User: The target is the PTS sorbose transporter subunit IIC from Bacillaceae, or possibly one domain of it.

Target sequence: MKVQVLKPVFAETASQLVNTASRFPETILLRKEHWVVDAKSLLGVLALSLQPGQTLEITVENGELEGIKEAFLSLDLFKKA

Starting antibody Fv, with heavy (H:) and light (L:) chains each numbered sequentially: VH: QVQLVQSGAEVKKPGSSVKVSCKASGGSFRNLSFSWVRQAPGQGLEWMGWIVVKYGVTNYAQKFQGRVIITADESSNTAYMELNSLKSEDTAVYYCAKERQNTIGGVLIYRFSALDIWGQGTMVTVSS VL: DIVLTQTPLSLPVSLGDQASISCRSSQSLVDGNFGNQLHWYLQKPGQSPKLLIYKASNRASGVPDRFSGSGSGTDFTLKISRVEAEDLGVYFCSQGSASKPRTFGAGTKLELK

Backbone model:
């Protein structure tokens, strides 16, 4: 799923993203071109330094994206791109 | 120290496929990322694609999209590059090269970096 | 795509000379906290490329201190303070920006006069 970032993802918003990803047993990846981060890794998410207007791809390695997609969109951090 | 050993030279006919292997030793294969780079005789270097072994994530140069498949097999510690629908212009030495690892706070960061270890190269000749 | 322009394409030298190779990028290579994503490789005759300098100015392991890299943003330089016979070959600059395909300069052949 490709999304556009709506708000800076740092500190508390980064924690909210990681907590949401951690609700699911699946491996969830945040991909910014040639940079791949595990959505459950707080240090990894912080390192991405996501800013409003940036495009991000959210993928699932071993499961269905649809339930995870709804959870991530409900954070009000992303919109479909 | 990581070492990369590639499969031997190949001679192919136009329209066929080649699959080059890149066996890694001296490290944790799962934590590696590789780029594949080719060099036509007397020419410069051309990036083909990249893989993050842990997640099986790949990205390909637009020129090779649809013709190249990059894979990794953790059971044999081997990365592979397959190039389909070969043309005479594909005659080149093909290299696998390891991405230099980065960490933040002890956590591995999987992204493009310098190519710090290269295989010895595999000559692929495409001729009729 | 990010274009890297190397100059000169051929650099004839005598042993002991200082050598200087330029790499100019069509876009800034500063990549956030990861710095300048400009790297230098040496390919000796009949060999695979070997990393010399990463992130513009950091020498790779085992690279002699006569090699130095400098520059930032779009303009980068590799210098060899005193050329030795083992330094002959083709030098490539390369960029590894996370947001663009990896590209290489055309190469600079360092050769004896």
């Amino acid at each position: 799923m490709k999304v556009q970032v709506l708000k800076p993802v740092f500190a508390e918003t980064a924690s909210q993203l990681v907590n949401t990803a951690s609700r699911f047993p699946e491996t969830i990846l945040l991909r910014k071109e040639h940079w791949v981060v595990d959505a459950k890794s707080l240090l990894g998410v912080l390192a991405l330094s996501l800013q409003p207007g940036q495009t991000l791809e959210i993928t699932v390695e071993n499961g269905e994206l649809e339930g995870i997609k709804e959870a991530f969109l409900s954070l009000d951090l992303f919109k479909k791109a | 120290q990581v070492q990369l050993v590639q499969s031997g030279a190949e001679v192919k006919k136009p329209g066929s496929s080649v699959k080059v292997s890149c066996k890694a030793s001296g490290g944790s294969f799962r934590n590696l990322s590789f780029s594949w780079v080719r060099q036509a005789p007397g020419q410069g270097l051309e990036w083909m694609g990249w893989i993050v072994v842990k997640y099986g994530v790949t990205n390909y140069a637009q020129k090779f999209q649809g013709r190249v498949i990059i894979t990794a097999d953790e059971s044999s510690n081997t990365a592979y590059m397959e190039l389909n629908s070969l043309k005479s212009e594909d005659t080149a030495v093909y290299y696998c090269a390891k991405e230099r690892q980065n960490t933040i706070g002890g956590v591995l960061i999987y992204r493009f970096s310098a190519l710090d270890i290269w295989g010895q190269g595999t000559m692929v000749t495409v001729s009729s | 795509d990010i274009v890297l322009t190397q100059t000169p394409l051929s650099l004839p030298v005598s042993l002991g000379d200082q050598a200087s190779i330029s790499c100019r990028s069509s876009q800034s290579l500063v990549d956030g906290n990861f710095g300048n994503q400009l790297h230098w490789y040496l390919q000796k005759p009949g060999q695979s490329p070997k990393l010399l300098i990463y992130k513009a100015s950091n020498r790779a392991s085992g690279v002699p201190d006569r090699f130095s890299g400098s520059g930032s943003g779009t303009d980068f330089t590799l210098k060899i303070s005193r050329v030795e016979a083992e330094d002959l070959g083709v030098y490539f600059c390369s960029q590894g920006s996370a947001s663009k395909p990896r590209t290489f300069g055309a190469g600079t052949k360092l050769e004896l006069k």

All structures and outcomes here are model predictions, and none has been checked by experiment. What does H:Y55W do?

Advisor: The modelled interface improves. In CDR-H2, H:Tyr55 rests against the target's Thr27, Leu29 and Val36. Tryptophan keeps Leu29 and Val36 and trades Thr27 for Asp38, while H:Trp50 also reaches Val36. The larger indole ring probably covers this hydrophobic patch on the target's strands more fully. The substitution is carried forward.

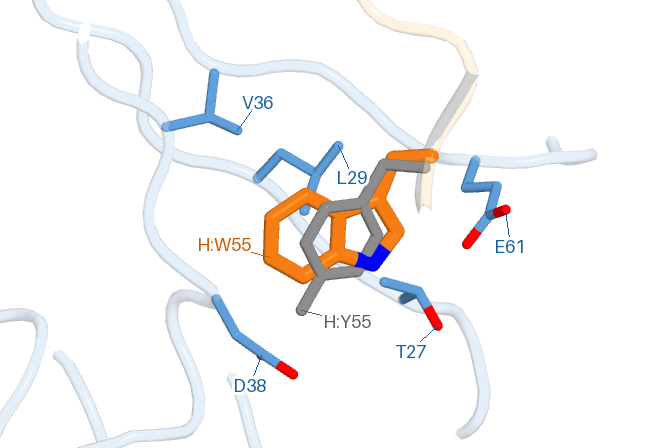
H:Y55W near the target's Leu29, Val36 and Asp38, with the old side chain gray, the new one orange and target residues blue. Dashes in these pictures mark polar contacts in a single prediction; the description keeps to bonds found in a majority of the models.

User: What about H:F112L + L:S99V?

Advisor: This pair ranks worse than the best design so far. In CDR-H3, leucine keeps both of H:Phe112's interactions with the target's His34, a backbone-to-backbone hydrogen bond and a packing contact. In CDR-L3, L:Ser99 only grazes the target's Glu33 and His34, whereas valine presses against Lys32 and Glu33. Meanwhile L:Ala98 loses one hydrogen bond to His34, and H:Trp50 loses Val36. A nonpolar group beside two charged residues may be a poor fit, or the aromatic ring may be missed; the two effects cannot be separated.

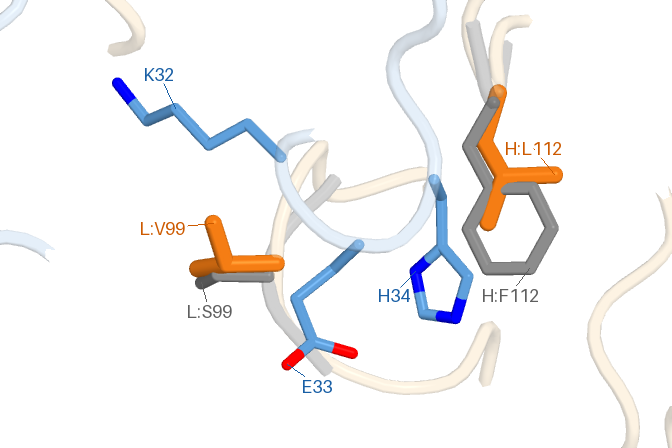
H:F112L + L:S99V with the target's Lys32, Glu33 and His34.

User: How does H:Y110T fare?

Advisor: It ranks far worse. H:Tyr110 in CDR-H3 forms a backbone-to-backbone hydrogen bond with the target's Val36, and with threonine the model cannot place the antibody reliably. Threonine has the same backbone groups, so that bond alone does not explain the result. The tyrosine ring may help hold the loop in shape.

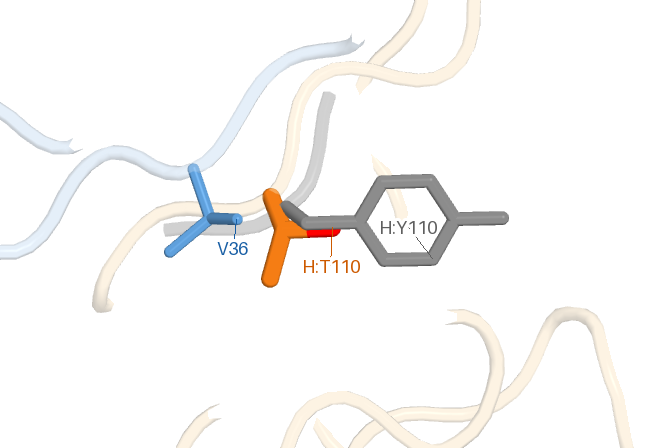
H:Y110T beside the target's Val36.

User: And H:R100L + H:F112T?

Advisor: The modelled interface deteriorates. Position 100 in CDR-H3 has no lasting contact with the target as either arginine or leucine, and H:Thr112 keeps the backbone bond and packing with the target's His34. L:Ala98 gains a contact with His34, but H:Asn59 loses its hydrogen bond to it. Either substitution could have subtly shifted the residues around that histidine.

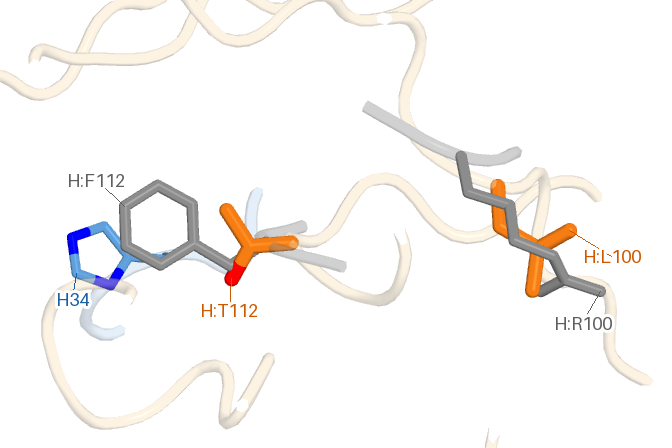
H:R100L + H:F112T, shown with the target's His34.

User: What happens with H:N59S?

Advisor: The design is more likely to bind, by the model. H:Asn59 in CDR-H2 both hydrogen-bonds to the target's His34 and lies against it. Serine keeps the bond without the packing, and H:Trp50 loses its contact with Val36. Since fewer contacts give a better result, a smaller polar side chain may supply the bond with less crowding. This becomes the best design so far.

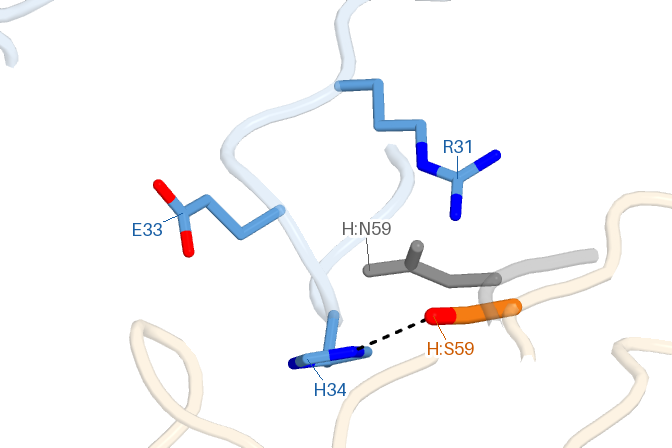
H:N59S among the target's Arg31, Glu33 and His34.

User: What is the effect of H:T58G + H:F112N?

Advisor: Together they rank far worse, with no dependable binding arrangement predicted. The backbone of H:Thr58 in CDR-H2 hydrogen-bonds to the target's Arg31, and H:Phe112 holds His34. Glycine could loosen CDR-H2, while asparagine replaces a large hydrophobic ring with a small polar group. Either or both could be responsible.

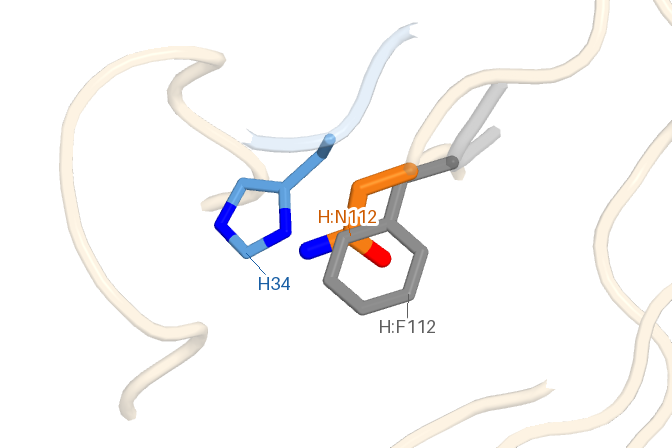
The H:F112N substitution next to the target's His34.

User: How about H:S59T?

Advisor: The modelled interface deteriorates sharply. H:Ser59 hydrogen-bonds to the target's His34, but threonine bonds to Arg31 instead and merely leans against His34. H:Val57 loses its contact with the target's Val36, while H:Trp50 regains one. The added methyl group probably turns the hydroxyl away in a tight space. Serine and asparagine can both bond to His34, and both do better here.

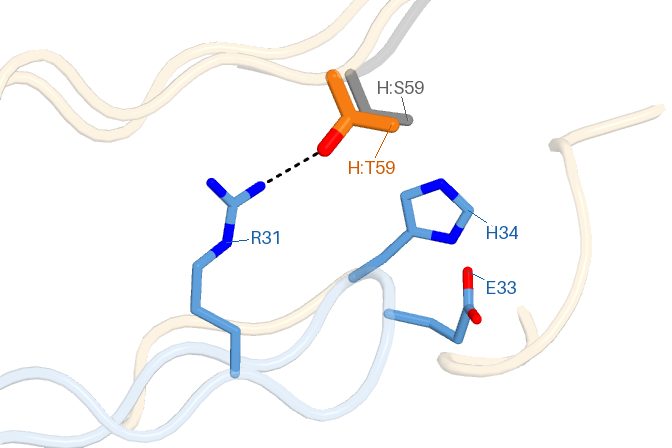
H:S59T with the target's Arg31, Glu33 and His34.

User: What does H:V107I do?

Advisor: It ranks about the same, so valine stays. In the best design so far, H:Val107 in CDR-H3 sits against Leu43 on a target helix, and isoleucine does likewise. Either branched hydrophobic side chain seems adequate for that contact.

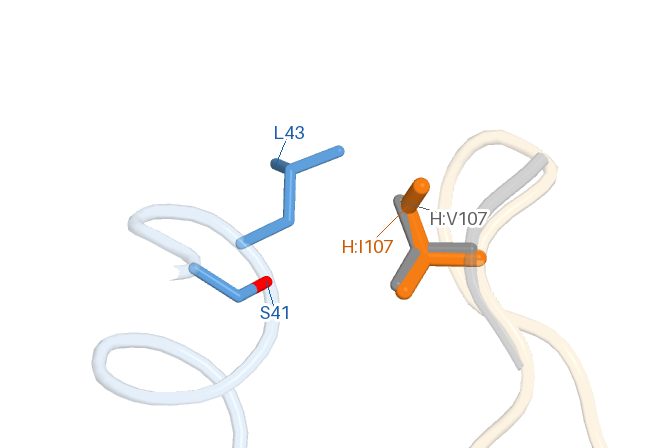
H:V107I near the target's Ser41 and Leu43.

User: What if tyrosine is restored with H:W55Y?

Advisor: That design is less likely to bind, by the model. Tyrosine keeps the target's Leu29 and Val36 but does not reach Asp38 as tryptophan does. H:Val107 also loses Leu43, although L:Ala98 gains a contact with Trp35. This agrees with the first step: tryptophan is preferred with either asparagine or serine at H:59.

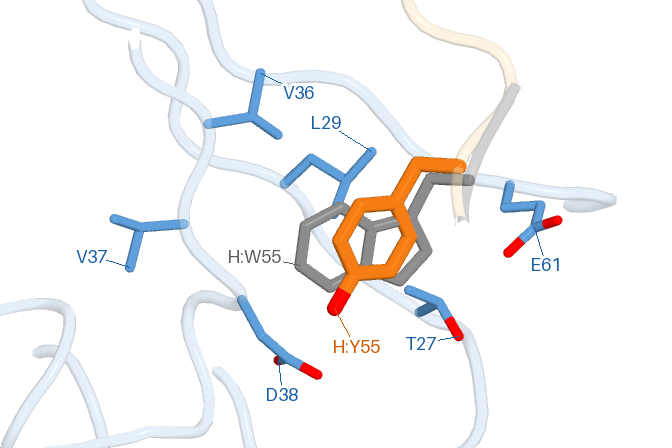
H:W55Y with target residues including Leu29, Val36 and Asp38.

User: And H:G105A?

Advisor: The modelled interface is essentially unchanged. H:Gly105 in CDR-H3 only brushes the target's Leu43, and alanine does no more. The methyl group appears to fit without adding anything useful, and glycine is retained.

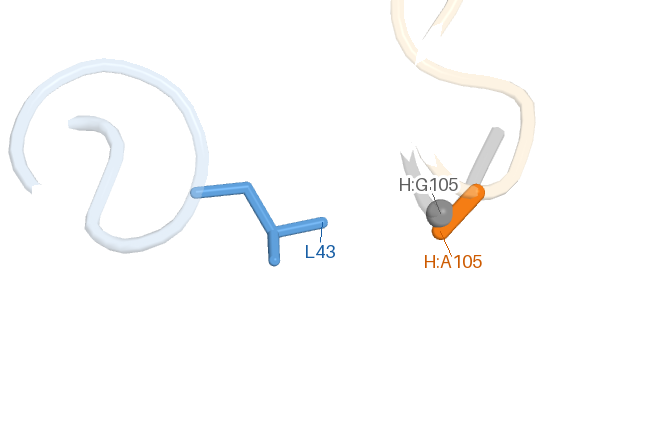
H:G105A beside the target's Leu43.

User: What comes of H:R111M?

Advisor: It ranks far worse. H:Arg111 in CDR-H3 lies against the target's Trp35, and with methionine the prediction settles on no trustworthy complex. Methionine is also long and flexible, but lacks the flat, positively charged guanidinium group. That suggests a cation–π interaction with the tryptophan ring, or a role for arginine in organizing the loop.

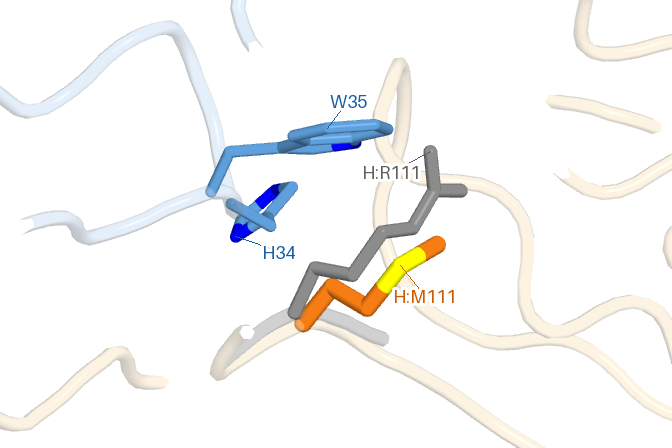
H:R111M by the target's His34 and Trp35.

User: What about H:R111V + L:F34L?

Advisor: By the model, this design is much less likely to bind. H:Arg111 and L:Phe34, in CDR-L1, both contact the target's Trp35, and after their replacement with smaller aliphatic residues the antibody's position becomes uncertain. Losing arginine may be enough, given the previous step, so the cost of L:F34L itself is unknown.

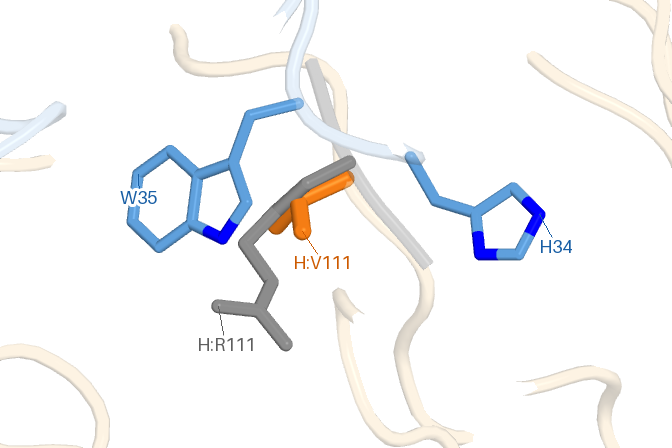
The H:R111V substitution with the target's His34 and Trp35.

User: How does H:G105S compare?

Advisor: Its rank hardly moves, and it is not kept. Like glycine and alanine, serine only skims the target's Leu43, so this position seems to tolerate several small residues. H:Trp55 loses its contact with the target's Asp38 at no evident cost, which suggests that this contact alone does not account for tryptophan's advantage.

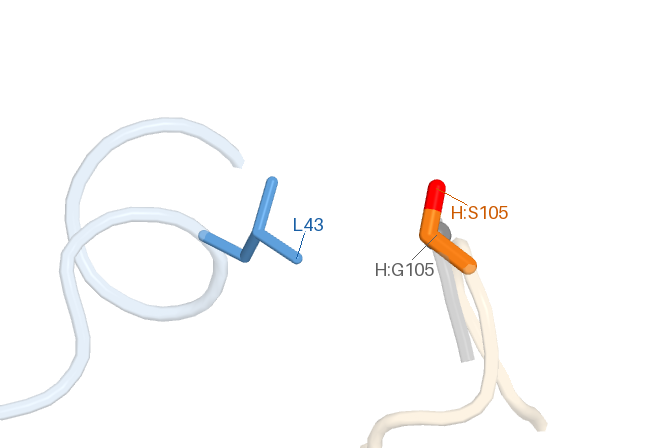
H:G105S near the target's Leu43.

User: What happens with H:W50Q + L:P101Q?

Advisor: The pair ranks far worse, and the model offers no reliable placement on the target. H:Trp50 in CDR-H2 rests against the target's His34, which L:Pro101 in CDR-L3 touches only lightly. The glutamines remove both a broad aromatic surface and a backbone constraint. Either loss might disrupt the pocket around the histidine, and this step cannot tell them apart.

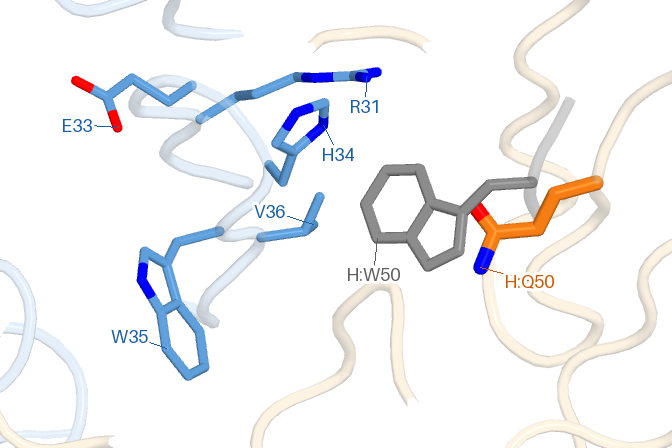
The H:W50Q substitution with the target's Arg31, Glu33, His34, Trp35 and Val36.

User: And H:I109L + L:K100S?

Advisor: The modelled interface improves, and both substitutions are carried forward. H:Ile109 in CDR-H3 sits against the target's Trp35, whereas leucine makes only glancing contact with Trp35 and Ala47. In CDR-L3, L:Ser100 keeps the backbone hydrogen bond that lysine makes to the target's His34. These contacts do not explain the gain. Leucine might ease the loop's fit, or shedding a long, charged side chain might help, but neither substitution is examined alone.

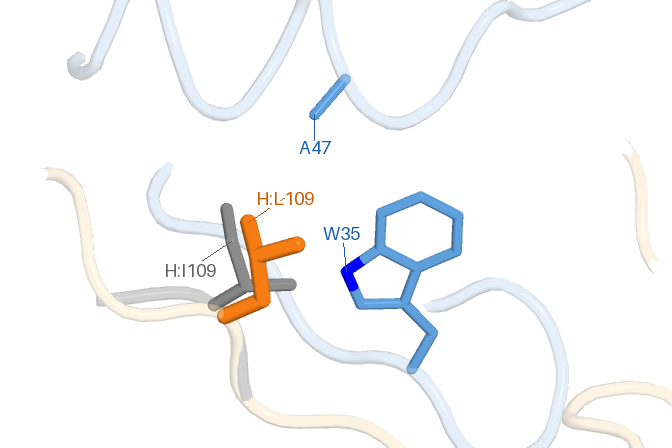
The H:I109L substitution near the target's Trp35 and Ala47.

User: What does H:V107I do in this background?

Advisor: Again it ranks about level with the best design so far. Isoleucine meets the target's Leu43 just as valine does, with no apparent benefit from the extra carbon, so valine remains.

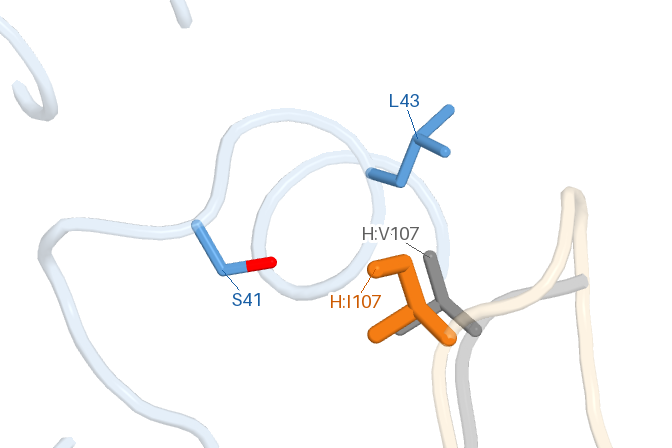
H:V107I alongside the target's Ser41 and Leu43.

User: Which design is best overall?

Advisor: The one carrying H:Y55W + H:N59S + H:I109L + L:K100S. It ranks far better than the starting antibody, and its interface is predicted with confidence.

Its sequence is: VH: QVQLVQSGAEVKKPGSSVKVSCKASGGSFRNLSFSWVRQAPGQGLEWMGWIVVKWGVTSYAQKFQGRVIITADESSNTAYMELNSLKSEDTAVYYCAKERQNTIGGVLLYRFSALDIWGQGTMVTVSS VL: DIVLTQTPLSLPVSLGDQASISCRSSQSLVDGNFGNQLHWYLQKPGQSPKLLIYKASNRASGVPDRFSGSGSGTDFTLKISRVEAEDLGVYFCSQGSASSPRTFGAGTKLELK

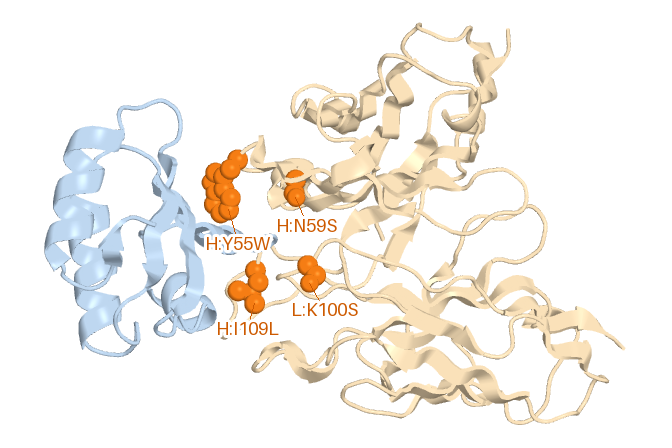
The whole final complex, with the target pale blue, the antibody pale orange and the side chains that differ from the start as orange spheres.

User: What does this target want from a binder?

Advisor: The predictions favor a close fit around the target's His34, Trp35 and Val36. His34 is held by backbone hydrogen bonds from H:Phe112, L:Ala98 and L:Ser100, by the aromatic side chains of H:Trp50 and H:Phe112, and by a hydrogen bond from H:59, where small, unbranched serine does best. Trp35 is met by L:Phe34 and H:Arg111, where methionine is a poor replacement. Val36 pairs with the backbone of H:Tyr110, whose side chain also seems to matter.

Alongside, the model prefers a large aromatic, tryptophan, at H:55 over the target's Leu29 and Val36, with H:Val57 against Arg31 and Val36 and the H:Thr58 backbone bonded to Arg31. Near the target's Leu43 it is more permissive, accepting valine or isoleucine at H:107 and glycine, alanine or serine at H:105. H:Leu109 and L:Ser100 are favored as a pair.

The predictions argue against threonine at H:59 or H:110 and against giving up H:Arg111. Replacing H:Trp50, H:Thr58, H:Phe112 or L:Phe34 also looks risky, although each is changed only together with another residue.